Biochemist: This site on an SCP2 domain-containing protein from Hyphomicrobiales poses a mixed chemical problem. Its helices expose aromatic and aliphatic side chains, while nearby strands and loops offer charges and backbone groups. How does an antibody Fv satisfy both?

The target is: MSDKDQLVIPVKAVRDGVNKDPEFAIAARFWNARIRFYSNEADEYFMEIRDGRVVDFQQGSDGYKSSTIYVGGPRETWRDILKPAPARFCNDFFPAAIHRGMRLGGDLSSLYAYYSALQRILAVMRQEINGVKA

The starting Fv is: VH: QVQLVQSGAEVKKPGSSVKVSCKASGGTFSNLVISWVRQAPGQGLEYLGYIFPKADFTRYNQKFKGRVTITADKSTSTAYMELSSLRSEDTAVYYCARSDLSPRKGRLFDYWGQGTMVTVSS VL: DVVMTQSPLSLPVTLGQPASISCRSSQSRLDGNVKLYVYWFQQRPGQSPRRLIYKNSNRASGVPDRFSGSGSGTDFTLKISRVEAEDVGVYYCMQQTVDPATFGQGTKLEIK

Predicted starting complex, target first:
Amino acid sequence: MSDKDQLVIPVKAVRDGVNKDPEFAIAARFWNARIRFYSNEADEYFMEIRDGRVVDFQQGSDGYKSSTIYVGGPRETWRDILKPAPARFCNDFFPAAIHRGMRLGGDLSSLYAYYSALQRILAVMRQEINGVKA
Amino acid sequence: QVQLVQSGAEVKKPGSSVKVSCKASGGTFSNLVISWVRQAPGQGLEYLGYIFPKADFTRYNQKFKGRVTITADKSTSTAYMELSSLRSEDTAVYYCARSDLSPRKGRLFDYWGQGTMVTVSS
Amino acid sequence: DVVMTQSPLSLPVTLGQPASISCRSSQSRLDGNVKLYVYWFQQRPGQSPRRLIYKNSNRASGVPDRFSGSGSGTDFTLKISRVEAEDVGVYYCMQQTVDPATFGQGTKLEIK
Repeated sequence: MSDKDQLVIPVKAVRDGVNKDPEFAIAARFWNARIRFYSNEADEYFMEIRDGRVVDFQQGSDGYKSSTIYVGGPRETWRDILKPAPARFCNDFFPAAIHRGMRLGGDLSSLYAYYSALQRILAVMRQEINGVKA
Repeated sequence: QVQLVQSGAEVKKPGSSVKVSCKASGGTFSNLVISWVRQAPGQGLEYLGYIFPKADFTRYNQKFKGRVTITADKSTSTAYMELSSLRSEDTAVYYCARSDLSPRKGRLFDYWGQGTMVTVSS
Repeated sequence: DVVMTQSPLSLPVTLGQPASISCRSSQSRLDGNVKLYVYWFQQRPGQSPRRLIYKNSNRASGVPDRFSGSGSGTDFTLKISRVEAEDVGVYYCMQQTVDPATFGQGTKLEIK
């Protein structure tokens, strides 16, 4: 496993971008979550959402708080889902969970109720990683 | 009012299939997750899988993935569970249960259908 | 799969006395620090299951306050402070934090 393949998410830019995203603001209204984003190859990111705003986004775990939701899978799947023009079944987390080994779990009532907000987080990640401004 | 009404009891022969329906009323069907759970006579609850119709997303308990198919028809607000290659061990009451995706609500399995008895015998 | 183990499996109780049902999850190597969310269901004789407790300790709407849930780590408890005749039935714990959802074996509560 080489360092060039690491899942690198620009946490500050993504946090700012998600908090400025009008579609996220609507979709995430009232959402409280602690989200673990991971790869099978040990990449780890932690995001906390409080009342519809990202209040923390960091590489690594929080260390002291359990996550309420997890999203993760093979690093190759993350690479494909984060492309500016994603591959088949990698346009969204659900198709990737069905076909490409992505795993979603935890507080399923929260995950499903706020799935549109999770989709906006993915869209902002995609934008910031590929240098496209929203 | 919220209501889940299931199709009636069925008697089936081994090797055949059964398709149980679950009609949801009193809410917005596309916002529901419909789960399927069975209970063999005198035994506990066993999870089969679910469908989230809004996203066309299904998940199955791997124990049943090769034999169970869960579908939904949004126009009739009805979910279906089909179990194929039936065996005597599949004799059970089959329940549907709903989870409402309203924000900030812990509504997982908040309402259950009345159950459908499926008997598999020669 | 996460195994949910209930104890006791049969629970005879005198009317008006407390009852306590335990549910223990198997430990698995999870991909992260995800809190286990446990649900409790009541199934009265001849009826469909009914949700009592969601997310470890939250009482569902319409459930009497004599029912309470608690738990941490792998150990979870449903308590009934004063058993009434209408409480006869089978009680199940469930988790759906890790797919697939799994139920405990059930605890049959009976009046002595």

Structural biologist: Every structure and binding change here is computed, and none is confirmed by measurement. HC and LC mark the binder's heavy and light chains, each numbered sequentially.

Biochemist: LC K55, in CDR-L2, forms a salt bridge with target D107. Can I order LC K55Y without worrying about losing binding?

Structural biologist: No, predicted binding drops sharply, and the variant has no reliable bound structure. Tyrosine cannot supply the positive charge that probably anchors this loop to the aspartate.

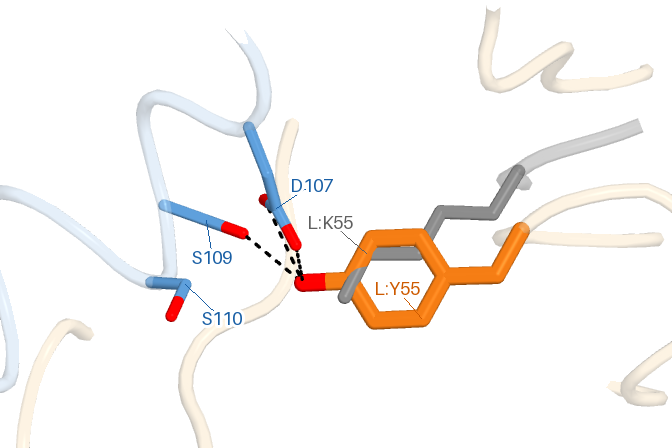
LC K55Y beside target D107, S109 and S110, with the old side chain gray, the new one orange and target residues blue. These views use one predicted model apiece and draw its polar contacts as dashes; some don't hold up in repeat predictions, and the text doesn't count them.

Biochemist: LC V34, in CDR-L1, rests against target S67 and Y70. Does LC V34N represent an improvement?

Structural biologist: No, a large predicted regression, with no trustworthy placement of the Fv. A polar amide is probably a poor substitute for valine against the tyrosine ring.

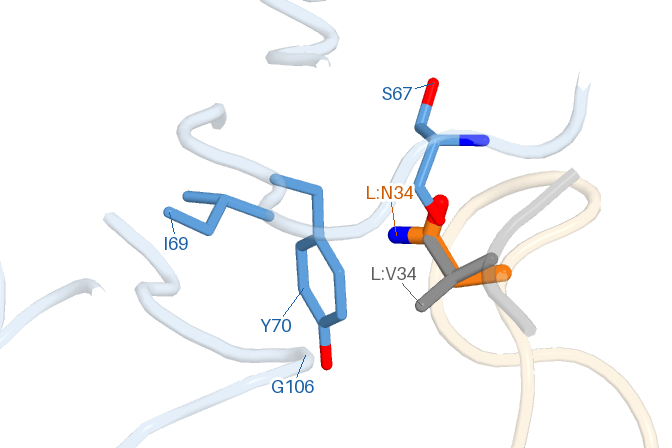
LC V34N with target S67, I69, Y70 and G106.

Biochemist: HC Y50, in CDR-H2, lies against target Y112 and hydrogen-bonds to it. Is HC Y50F, combined with LC K55Y at the salt bridge, bad news?

Structural biologist: Yes, modelled binding suffers badly, and the complex is again uncertain. LC K55Y is very damaging alone, so this says little about losing the HC Y50 hydroxyl.

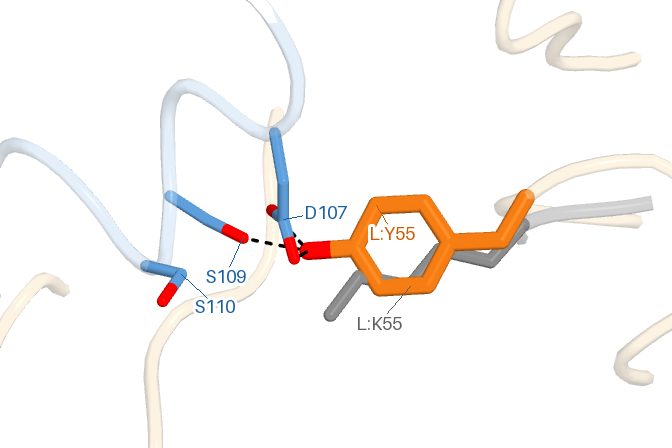
The LC K55Y mutation of this pair, with target D107, S109 and S110.

Biochemist: LC T97, in CDR-L3, sits against target G106, their backbones hydrogen-bonded. Does LC T97R reduce affinity?

Structural biologist: Yes, predicted affinity falls steeply. No dependable pose emerges, but backbones this close may leave little room for a long, charged side chain.

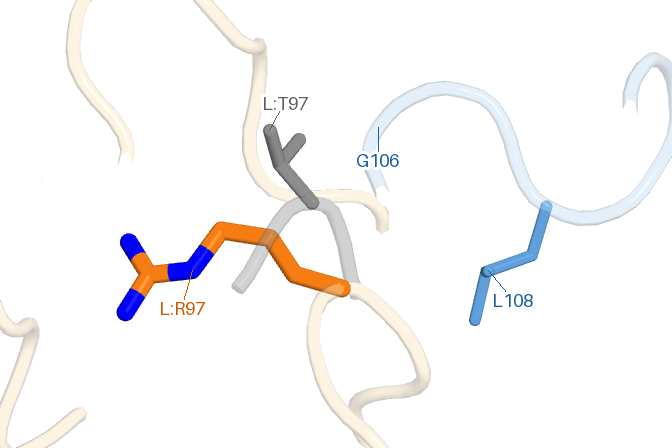
LC T97R with target G106 and L108.

Biochemist: LC D31, in CDR-L1, only grazes target R36, Y38 and R103. Is LC D31E a stronger binder than the starting design?

Structural biologist: Yes, it is predicted to be stronger, and becomes the working design. The glutamate forms a salt bridge with target R103 and leans on Y70, while HC F57 gains contact with target A97. The extra methylene probably brings the same charge within reach of its partner.

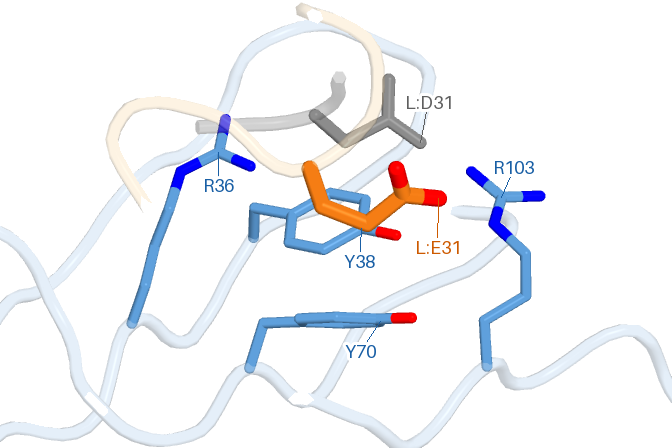
LC D31E with target R36, Y38, Y70 and R103.

Biochemist: HC K54, in CDR-H2, has no consistent contact with the target. Is HC K54A predicted to improve on the working design?

Structural biologist: No, it is a large step backward in the predictions, leaving no convincing complex. The contacts do not explain this, though the lysine might support the loop's shape or the charge balance.

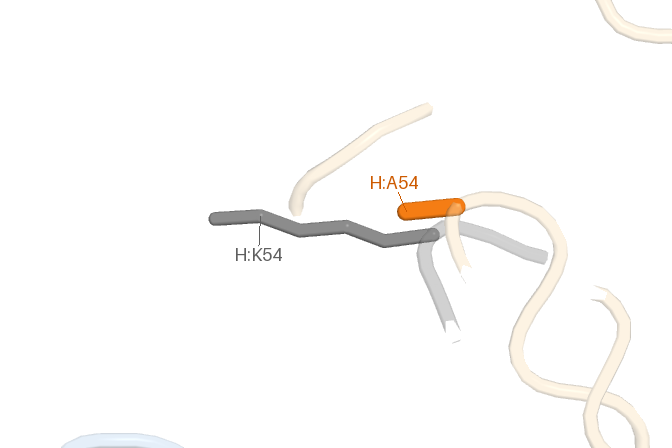
HC K54A laid onto the earlier design's pose, with no target residue close enough to draw.

Biochemist: HC F57, in CDR-H2, covers target F94, A97 and I98, and LC E31 meets target Y70 and R103. Can I order HC F57L with LC E31K and keep the binding?

Structural biologist: No, binding is expected to drop. Leucine keeps target F94 and I98 but loses A97, and HC R59 loses its hydrogen bond to that alanine's backbone. The lysine puts positive charge near target R103. Repulsion and reduced packing are both plausible, and this variant cannot separate them.

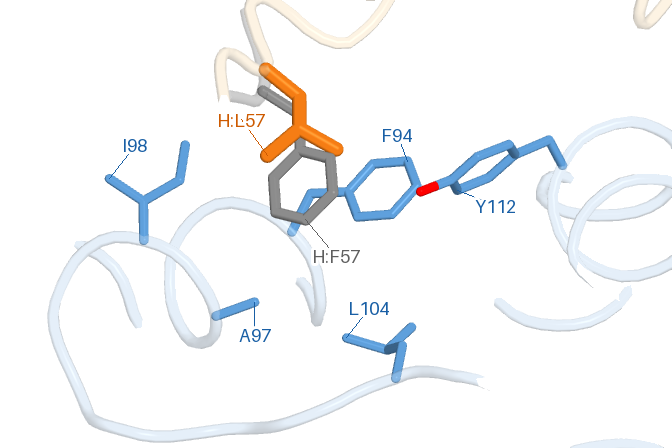
HC F57L with target F94, A97, I98, L104 and Y112.

Biochemist: LC N33, in CDR-L1, pairs backbone to backbone with target S67. Does LC N33L improve binding?

Structural biologist: No, the prediction is a regression. The hydrogen bond survives, so the contacts give no clear cause. Leucine may be less suited to this polar setting or to the loop's conformation.

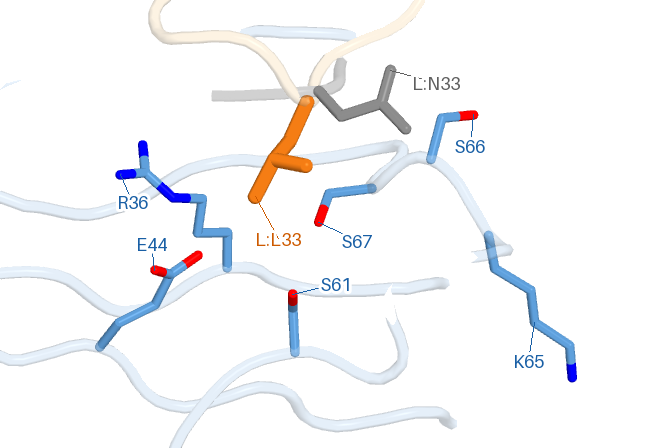
LC N33L with nearby target residues, including K65, S66 and S67.

Biochemist: In CDR-H3, HC R104 lies against target F30, and HC G106 makes a backbone hydrogen bond to target S109. Is HC R104I with HC G106R bad news?

Structural biologist: No, it is neutral news: computed binding is about the same, and the working design stays. Isoleucine finds no lasting contact, while the new arginine lies along target S109, A113 and Y114. LC Y37 also loses contact with target G106. Gains and losses may cancel.

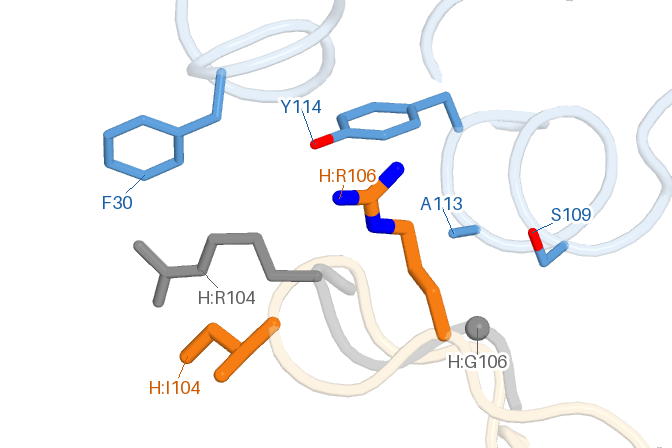
HC R104I and HC G106R with target F30, S109, A113 and Y114.

Biochemist: HC R59, in CDR-H2, hydrogen-bonds to the backbone of target A97. Does HC R59W reduce affinity?

Structural biologist: Yes, modelled affinity decreases. Tryptophan makes no stable contact, and HC F57 loses touch with target A97 too. The rigid ring probably cannot reach the backbone as flexible arginine does, and it offers nothing in exchange.

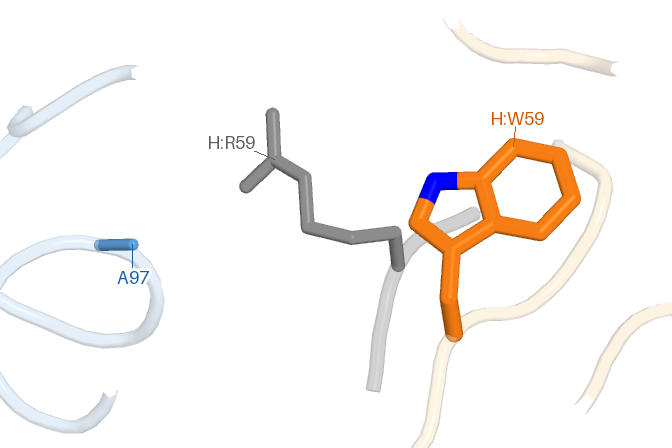
HC R59W with target A97.

Biochemist: HC G106 has that backbone bond to target S109, which neighbouring HC R107 only brushes. Is HC G106P with HC R107G stronger than the working design?

Structural biologist: Yes, it is predicted to be stronger, and both mutations join LC D31E. The contacts do not show why: proline has no steady partner in this model, and glycine only skims target S109. Proline may restrain CDR-H3 while glycine permits a favourable turn, but neither can be credited alone.

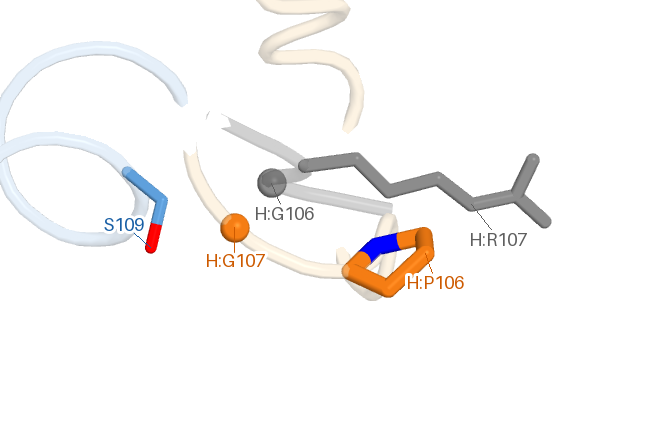
HC G106P and HC R107G with target S109, the old binder laid onto the new pose.

Biochemist: HC L108, also in CDR-H3, nestles against target L108 and S109. Is HC L108V predicted to be an improvement?

Structural biologist: No, a computed step backward. Valine loses the target leucine and scarcely reaches the serine, so it is probably too short to fill this space.

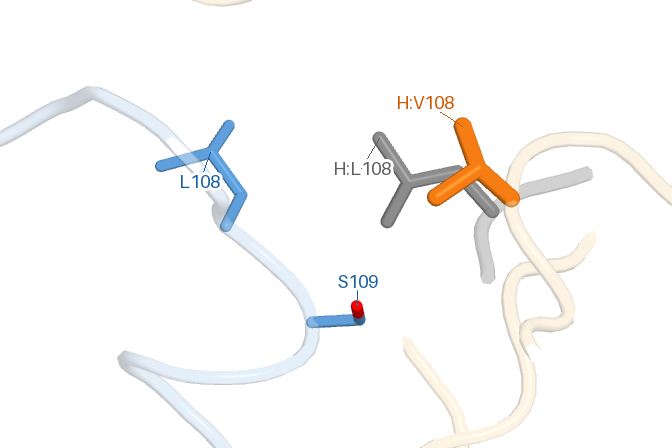
HC L108V with target L108 and S109.

Biochemist: HC Y50 still has its ring contact and hydrogen bond with target Y112. Can I order HC Y50V without risking binding?

Structural biologist: Yes, predicted binding improves, and the mutation enters the working design. Valine hardly meets target Y112, but HC F52, HC K54 and HC A55 all gain contact with target Y115. Meanwhile HC F57 and HC R59 let go of target A97, and LC E31 loses some packing against target R103. The smaller residue may let CDR-H2 settle differently, gaining more than it gives up.

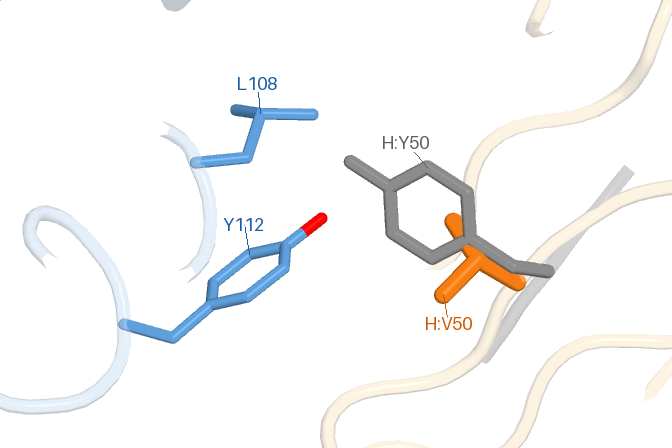
HC Y50V with target L108 and Y112.

Biochemist: LC N33 now touches target S66 as well as bonding to S67, and LC Q96, in CDR-L3, contacts target L108. Does LC N33D with LC Q96N represent an improvement?

Structural biologist: No, expected binding is neither better nor worse, so neither is kept. The aspartate trades the backbone bond with target S67 for one to S66, and the shorter amide still reaches target L108. These similar polar residues seem tolerated together.

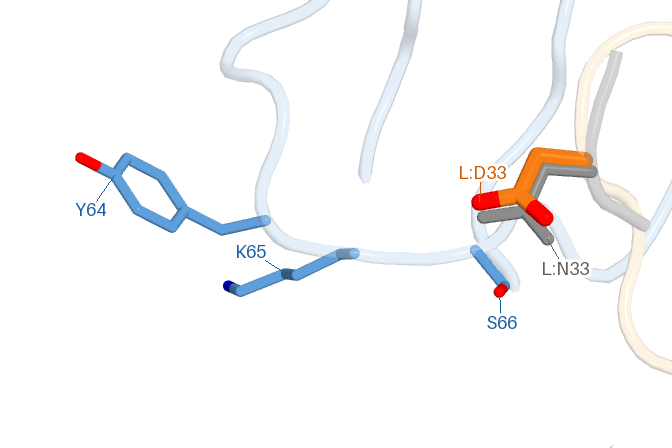
LC N33D with target Y64, K65 and S66.

Biochemist: Which design comes out best overall?

Structural biologist: The one carrying LC D31E, HC G106P, HC R107G and HC Y50V. It is predicted to bind far better than the start, with a confidently modelled interface.

Its sequence is: VH: QVQLVQSGAEVKKPGSSVKVSCKASGGTFSNLVISWVRQAPGQGLEYLGVIFPKADFTRYNQKFKGRVTITADKSTSTAYMELSSLRSEDTAVYYCARSDLSPRKPGLFDYWGQGTMVTVSS VL: DVVMTQSPLSLPVTLGQPASISCRSSQSRLEGNVKLYVYWFQQRPGQSPRRLIYKNSNRASGVPDRFSGSGSGTDFTLKISRVEAEDVGVYYCMQQTVDPATFGQGTKLEIK

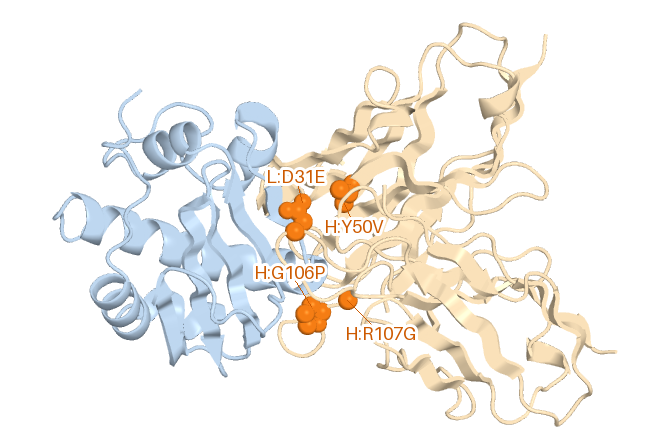
The whole final complex, with the target pale blue, the binder pale orange and side chains that differ from the start as orange spheres.

Biochemist: So what does this target want from a binder?

Structural biologist: On the strands and loops, the predictions favor complementary charges with enough reach: LC E31 for target R103, and LC K55 for target D107. They also favor nonpolar LC V34 against target Y70, compact LC T97 against the backbone of target G106, and a small polar residue at LC 33.

On the helices, they favor hydrophobic cover. In the final model, HC F57 meets target F94, I98 and Y112, while HC F52, HC K54 and HC A55 gather at target Y115, apparently helped by a small valine at HC 50. HC L108 supplies the length to reach target L108. The CDR-H3 proline and glycine are favored as a pair, and in this model both make backbone hydrogen bonds to target S109.

The predictions argue against tyrosine at LC 55, asparagine at LC 34, arginine at LC 97, leucine at LC 33, tryptophan at HC 59, valine at HC 108 and, less certainly, positive charge at LC 31. They also favor keeping HC K54, even in models where it shows no steady contact.